Nanobody replacements against a Stenotrophomonas tetratricopeptide repeat protein

The target is a tetratricopeptide repeat protein, or possibly one domain of it, from the Stenotrophomonas maltophilia group: MCRSVVPLFFDACGEDDAHAEADSFATLRQATDKGYIPAIYAVGLCLLTGDRVEQDVMRAAACFERASEAGYPSAMFEFGLALFHGKGVARDVPRAVDLIRASAQGGNEYAREFLLAYSLDVGT

The starting binder is a nanobody, numbered sequentially along its chain: QVQLQESGGGLVQAGGSLRLSCAASGNVRFIYLSGWYRQAPGKEREFVAGITRGGTNYADSVKGRFTISRDNAKNTVYLQMNSLKPEDTAVYYCAARSFLDYNLYWGQGTQVTVSS

Co-folded model of the target and the binder:
Amino acid sequence: MCRSVVPLFFDACGEDDAHAEADSFATLRQATDKGYIPAIYAVGLCLLTGDRVEQDVMRAAACFERASEAGYPSAMFEFGLALFHGKGVARDVPRAVDLIRASAQGGNEYAREFLLAYSLDVGT
Amino acid sequence: QVQLQESGGGLVQAGGSLRLSCAASGNVRFIYLSGWYRQAPGKEREFVAGITRGGTNYADSVKGRFTISRDNAKNTVYLQMNSLKPEDTAVYYCAARSFLDYNLYWGQGTQVTVSS
């Protein structure tokens, strides 16, 4: 987990008590290498914002895609936003909406608000 | 478009307290990430504290002394700063990210000066 940005923009520390103990970037990178999904999402946020790492929106989107494929609702939302706006990944609105709907169904309230703001059905 | 305005900075003696406010206006309904950063003279801007719907987080240097909070009715984020030290002297900036346009917005900053 990126120490200065990821805790700001991510609530993974509240989802799993083990996350509260991963408080350095090196530890976060090691967890990412082992496929720990919340860590992959956290690295994506660091890359998106450029905190303590060089900003790289393409690599951020790749991190969000990996975590999204594992069903992590916060990553589905972030990757969906990236696809919707074409940030770090080619714009793909149908795919973005599908992911944001899945994120909302998984409990992400921001995803739900996004769908309402664009007059999109939260879906089945 | 989101506008952020900080207030509450000033001069305070070491050991004292200040409360910063960050009032948001414009398309505020779509803000999903909020936080505070600071920049001391000659240093890079650094993270201080952040808040989302899911929780709060703090830089190690302020943990236990600073508390971030949010009043959704006022669209305002606060930073309560206690036990202030001279090394807390900086310009404090609030930041917010909107999911509507995927932009990161910054305030103009407010000066906090802690005298020994």

All structures and binding changes described here were computed, not measured in the lab.

The first trial was L100→E in the binder's CDR3, where leucine had packed on target Y118 and hydrogen-bonded through its backbone to target H85 and Y118. The predicted verdict was a much improved binder, which became the running best. E100 only grazed those residues, but the binder shifted, bringing its L33, E44 and F47 against target Y110, R52 and P7, respectively. The benefit probably came from this repositioning, since the glutamate's own contacts did not explain it.

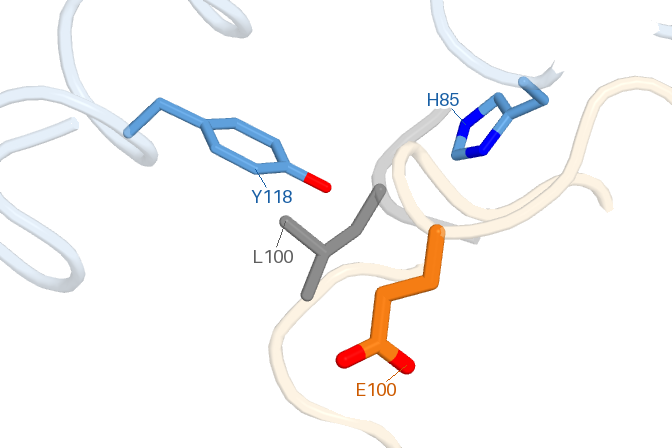
L100→E near target H85 and Y118, with the old side chain gray, the new one orange and target residues blue. Throughout, dashed lines are the polar contacts of just the one model drawn; some don't hold up in repeat predictions, and the text doesn't count them.

Trial 2 made F99→I in CDR3. The phenylalanine had packed against target F77, E113, F114 and A117, with a backbone hydrogen bond to target H85. The replacement sharply reduced predicted affinity. Isoleucine kept only the contact with target F114, suggesting that a short, branched side chain could not cover the surface a flat ring had.

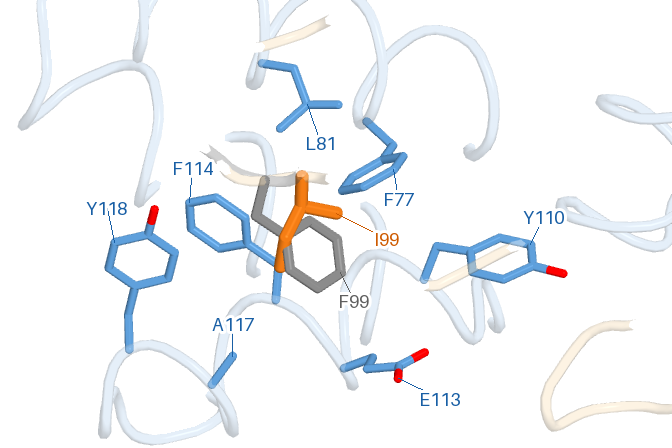
F99→I beside target F77, E113, F114 and A117.

Trial 3 combined F30→M + G54→R. Binder F30, in CDR1, had rested on target A117, while G54, in CDR2, had no steady contact. The predicted binding call was a loss. In a shifted pose, methionine packed on target F114 and arginine merely brushed target A12 and G107. Binder D101 lost its backbone hydrogen bond to target H85, which may have mattered, but neither replacement could be singled out.

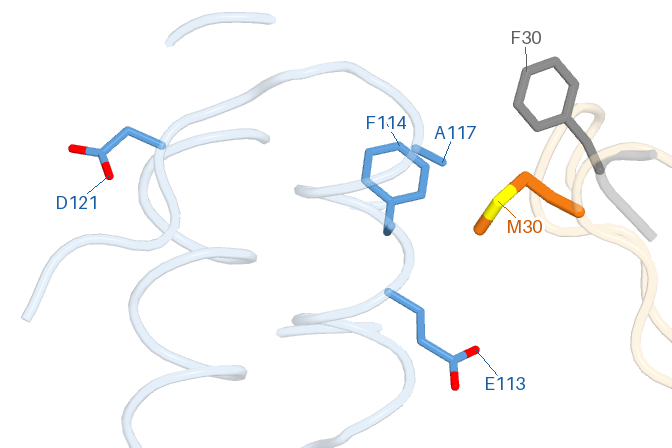
F30→M near target F114 and A117.

Trial 4 tested R53→K + F99→M. Binder R53, in CDR2, had formed a salt bridge with target E113, and F99 had lain on the patch around target F77 and F114. This variant was modelled as a badly impaired binder. Lysine kept the bridge and added contacts with target Y110, while methionine touched target F77, L81 and F114 but not E113 or A117. The pose moved, so preserving charge and hydrophobicity was apparently not enough to preserve the fit.

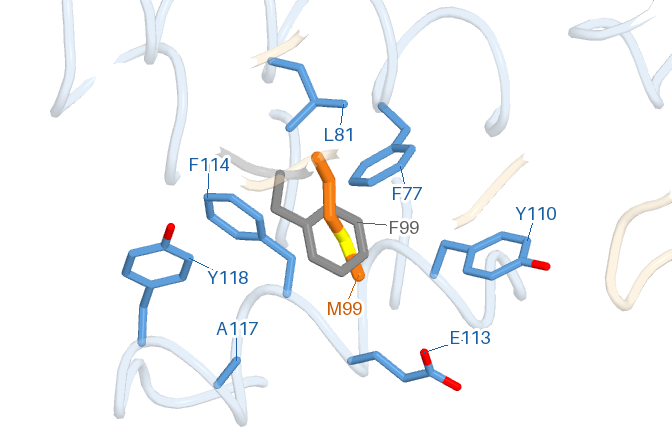
F99→M among target F77, L81 and F114.

Trial 5, F99→Y, added a hydroxyl to the ring lying on target F77, E113, F114 and A117. Predicted affinity fell steeply. Tyrosine kept most of that packing and hydrogen-bonded to the backbone of target Y110. However, binder D101 lost its bond to target H85, binder Y102 left target F64, and binder D60 approached the like-charged target D23. Accommodating the hydroxyl may have cost more elsewhere than it gained locally.

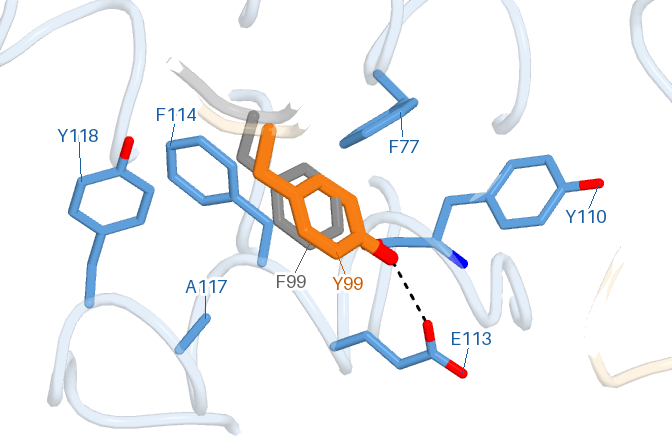
F99→Y with target F77, Y110, E113 and F114.

Trial 6 paired L33→V + G35→R in CDR1. The leucine had packed on target F9, F10 and Y110, and the glycine had no lasting contact. The computed call was a large loss. The binder moved, valine scarcely reached target Y110, and arginine found no stable partner. Either the shorter side chain at 33 or the added bulk at 35 could have been responsible.

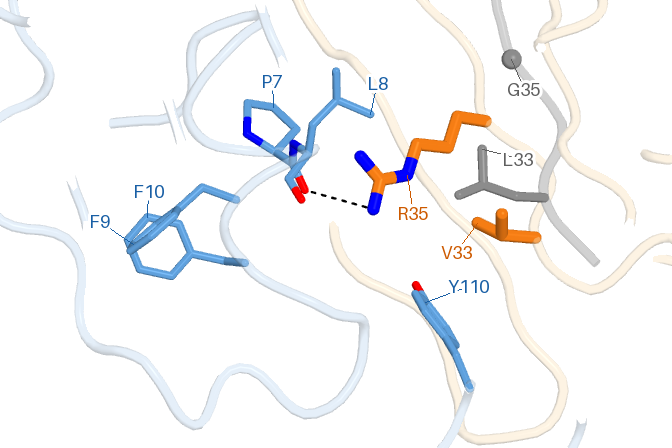
L33→V + G35→R near target F9, F10 and Y110.

Trial 7 made G35→R alone, at that same non-contacting glycine. The predicted verdict was a severely impaired binder. Arginine only skimmed target F9, and the shifted pose separated binder L33 from target F9 and Y110, and binder F47 from target P7. A long, charged side chain probably crowded this hydrophobic region, and it could have accounted for the previous result without help from valine.

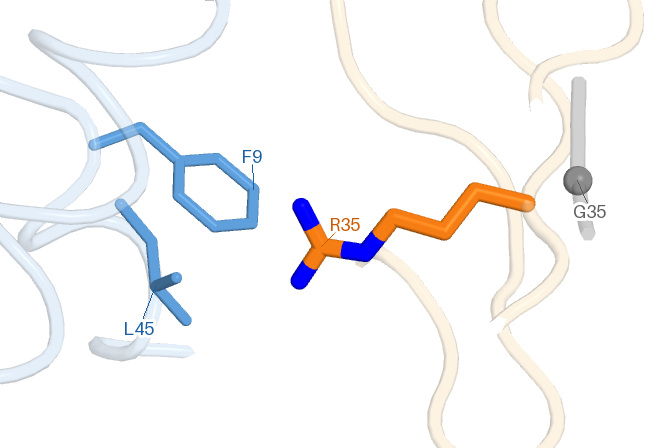
G35→R near target F9 and L45.

Trial 8 was G54→N + L104→F. Binder G54 had no regular partner, while L104, in CDR3, had packed on target F10 and T49. The pair lowered predicted affinity. Asparagine reached target E109, and phenylalanine lay against target F9, L48 and T49. These contacts offered no clear explanation for the decline.

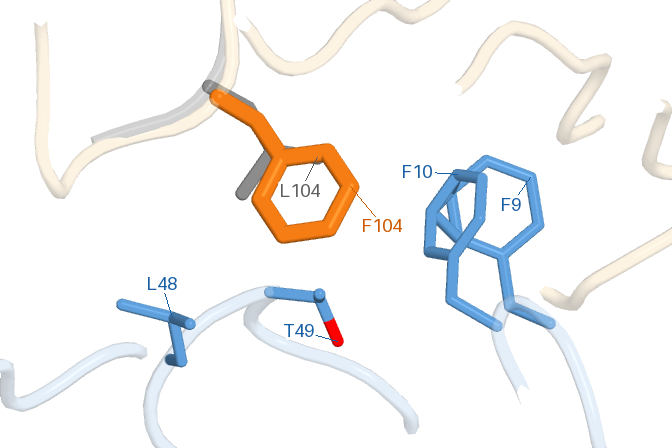
L104→F among target F9, F10, L48 and T49.

Trial 9 introduced R97→L in CDR3, where arginine had packed on target F10 and formed a salt bridge with target E78. The predicted binding call was a heavy loss. Leucine touched target L48 instead, and as the pose changed, binder L33 and T52 both left target Y110. Losing the positive partner for the target's glutamate was the likely cause.

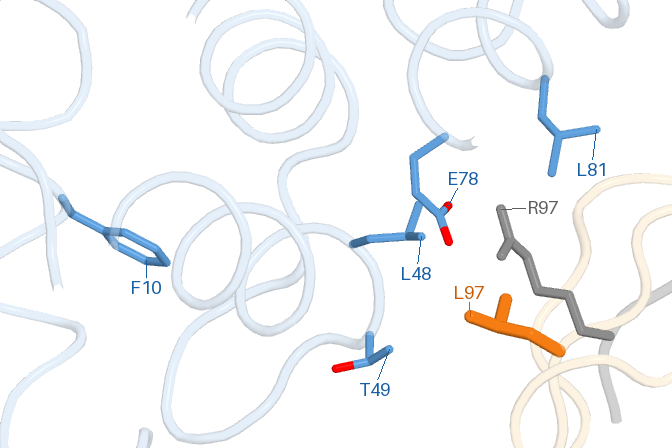
R97→L near target F10, L48 and E78.

Trial 10 joined R29→Q + G50→S. Binder R29, in CDR1, had no steady contact, and G50, in CDR2, had only grazed target F9. The variant was predicted to be a much poorer binder. Neither new residue engaged the target, while binder L33 lost target F9 and binder F47 lost target P7. Serine may have crowded that segment, though the pairing left the cause uncertain.

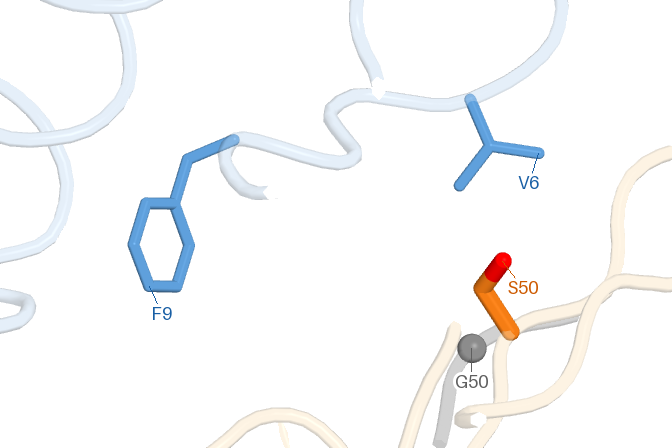
G50→S near target V6 and F9.

Trial 11 made Y32→E in CDR1, replacing a ring that had packed against target F77 and Y110. The replacement greatly reduced predicted affinity. In a shifted pose, glutamate packed on and hydrogen-bonded to target Y110 but lost target F77. A small, charged group was probably a poor substitute for a broad ring against these aromatic residues.

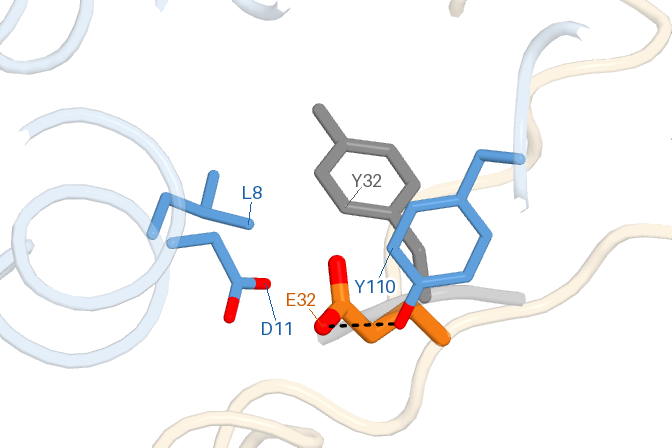
Y32→E near target L8, D11 and Y110, with the old binder laid onto the new pose.

Trial 12 tested Y102→D in CDR3. The tyrosine had occupied a pocket lined by target L48, F64, L81, A82 and K87. The computed call was a major loss. The binder shifted, and aspartate retained only target L81 and K87 while sitting close to the negative target E78. Lost hydrophobic packing and charge repulsion probably acted together.

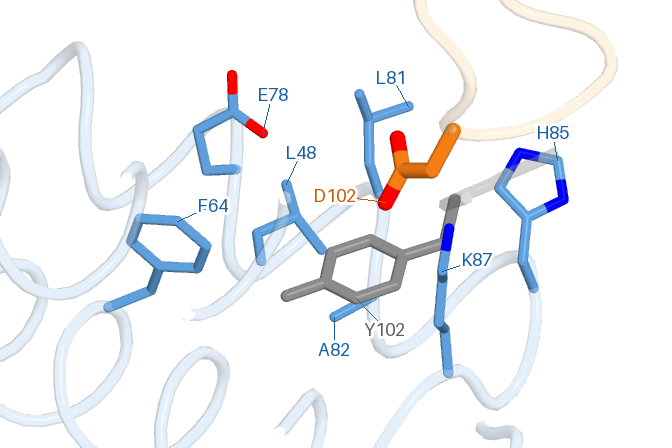
Y102→D among target L48, F64, E78, L81 and K87.

Trial 13 combined G54→D + F99→H, changing a binder glycine without steady contacts and the ring that covered target F77, E113, F114 and A117. The predicted verdict was a strongly impaired binder. No reliable binding arrangement emerged, so new contacts could not be assigned. A smaller, more polar ring plausibly suited the patch poorly, but the aspartate may also have contributed.

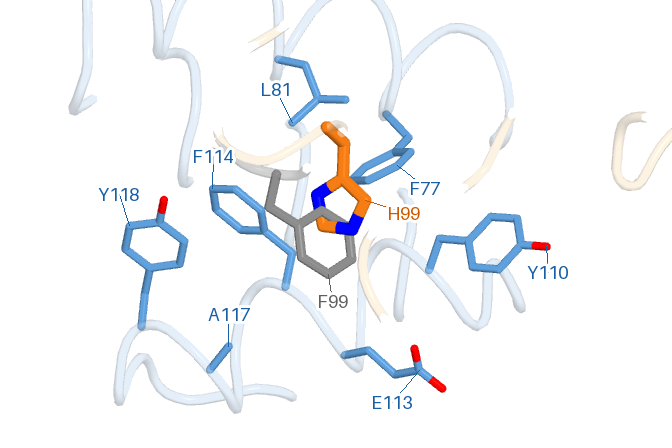
F99→H with target F77, E113, F114 and A117.

Trial 14 made R53→N, replacing the binder's salt-bridge partner for target E113. Predicted affinity decreased. Asparagine packed on target Y110 without a bridge, and the pose shifted, separating binder L33 from target F9 and Y110. Arginine's reach and shape may have mattered along with its charge, since the earlier lysine variant kept the bridge and still declined, albeit with a second replacement present.

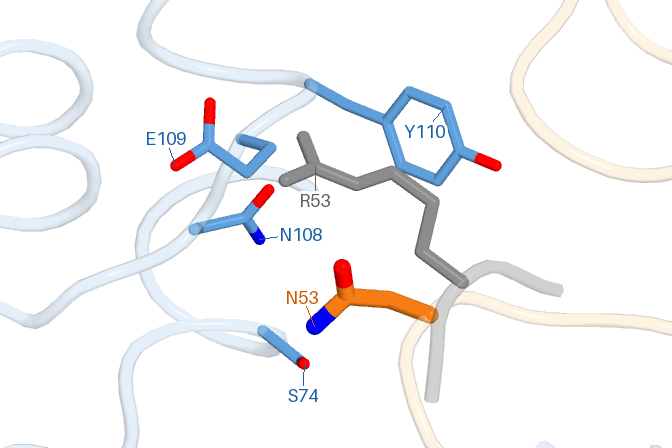
R53→N near target E109 and Y110, with the old binder laid onto the new pose.

Trial 15 paired Y32→W + L33→F. Binder Y32 had packed on target F77 and Y110, and L33 on target F9, F10 and Y110. The predicted binding call was a gain, and both replacements entered the running best. Tryptophan kept both aromatic partners, while phenylalanine had no steady contact. The pose shifted, adding a hydrogen bond from binder T52 to target Y110, a salt bridge from binder D101 to target K87, and a hydrogen bond from binder Y102 to the backbone of target A61. The larger rings may have seated the binder better, though their separate contributions were unknown.

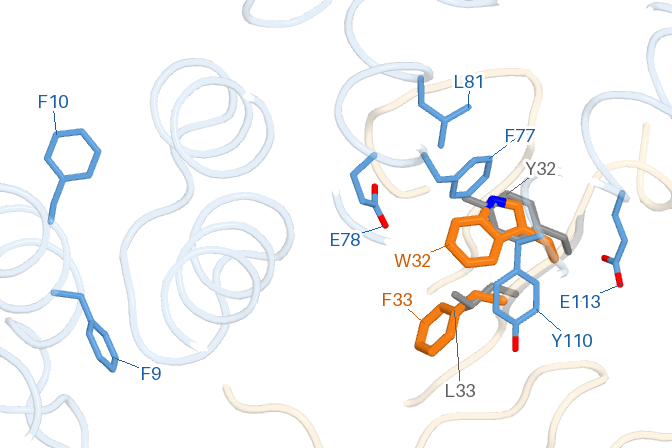
Y32→W + L33→F near target F9, F10, F77 and Y110.

Trial 16 applied R53→L + L104→F to this new running best, in which R53 bridged to target E113 and L104 packed on target L48 and T49. The variant was modelled as a far weaker binder. Leucine touched target E113 but could not pair with its charge, and phenylalanine moved to target P7. Binder framework residues Y37 and R45 lost their hold on target T49, and R45 also on target R52. Both the missing bridge and the added bulk were plausible causes.

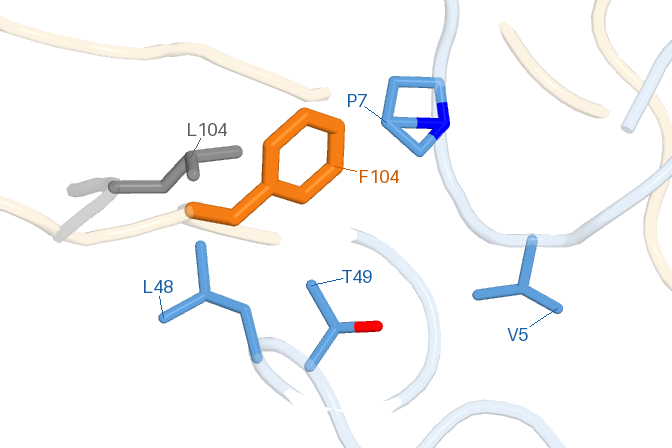
L104→F near target P7, L48 and T49.

Trial 17 repeated R97→L on the updated binder, where the arginine still bridged to target E78. The replacement cut predicted affinity sharply. Leucine again settled on target L48, and the shifted binder lost the packing of its W32 on target F77. The same result in two backgrounds strengthened the inference that this salt bridge anchored the pose.

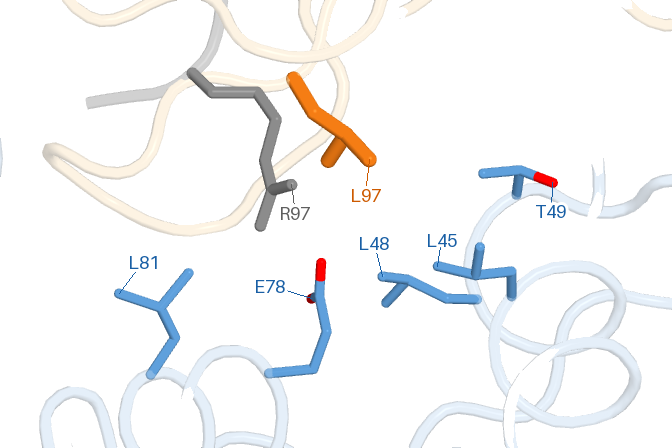
R97→L near target L48, E78 and L81.

Trial 18 was T52→V in CDR2, where threonine had both packed on and hydrogen-bonded to target Y110. The computed call was essentially no change, so threonine stayed. Valine lost the bond but packed on target F10 and Y110, and binder F33 reached target F9. Extra hydrophobic contact may have offset the missing hydroxyl.

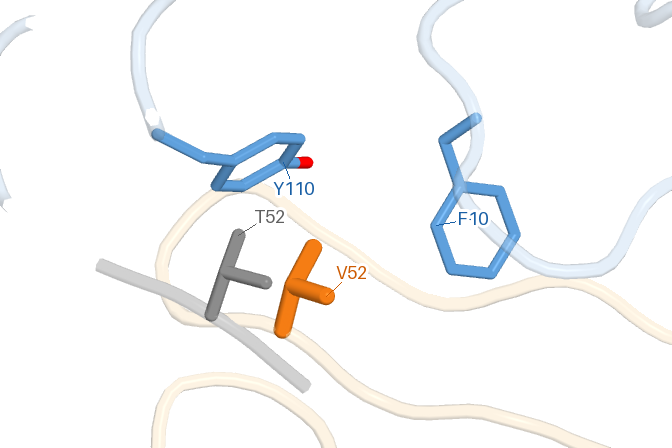
T52→V beside target F10 and Y110.

Trial 19 combined Y102→W + N103→L in CDR3. The tyrosine had packed on target L48, V57, F64, L81, A82 and K87 and bonded to the backbone of target A61, while the asparagine had only brushed target V57 and K87. The predicted verdict was an improved binder, and both replacements were kept. Tryptophan retained that packing, added target A60 and A61 to it, and hydrogen-bonded to both the side chain and backbone of target E78. Leucine packed on target V57 and K87. Fuller occupation of the pocket and its rim probably helped, though neither replacement was tested alone.

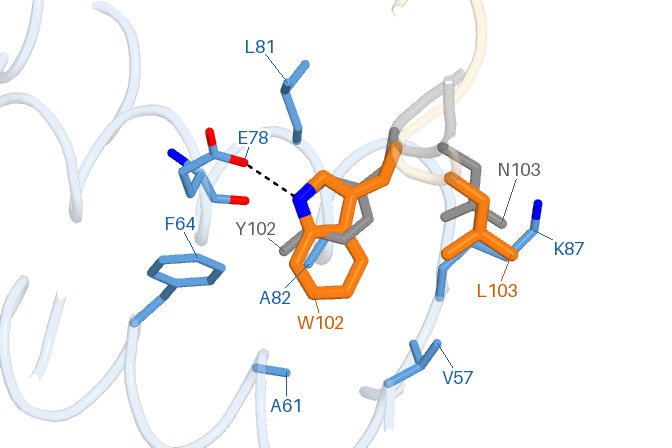
Y102→W + N103→L among target V57, A61, F64, E78 and K87.

The best design overall carried Y32→W + L33→F + L100→E + Y102→W + N103→L and was predicted to bind far better than the start, with a confidently modelled interface: QVQLQESGGGLVQAGGSLRLSCAASGNVRFIWFSGWYRQAPGKEREFVAGITRGGTNYADSVKGRFTISRDNAKNTVYLQMNSLKPEDTAVYYCAARSFEDWLLYWGQGTQVTVSS

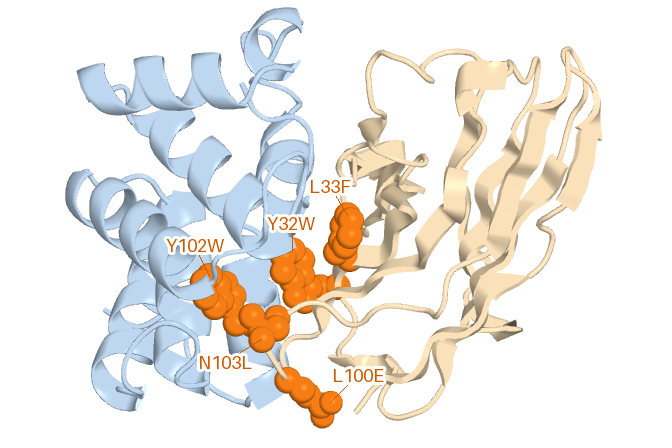
The whole final complex, with the target pale blue, the binder pale orange and side chains that differ from the start as orange spheres.

For this target, the predictions favor aromatic side chains at three binder positions. Position 102 suits a large ring, with tryptophan filling the pocket around target L48, F64 and L81 and donating a hydrogen bond to target E78. Position 99 suits phenylalanine against target F77 and F114, where even tyrosine fared badly. Position 32 suits a broad ring against target F77 and Y110. Around these, the predictions favor binder R97 and R53 opposite target E78 and E113, binder D101 opposite target K87, and leucines at 103 and 104 against target V57 and L48, respectively. The binder's framework adds support through Y37, E44, R45 and F47, chiefly along target T49 to R52.

Glutamate was favored over leucine at binder position 100 despite making little contact, and position 52 accepted threonine or valine. The predictions argue against acidic side chains at binder positions 32 and 102, arginine at 35, and removing either salt-bridging arginine. They also discourage replacing G54 or placing phenylalanine at 104, although those replacements were only tried in pairs. Above all, they favor side chains that preserve the surrounding fit, since a new local contact often came with losses elsewhere in the interface.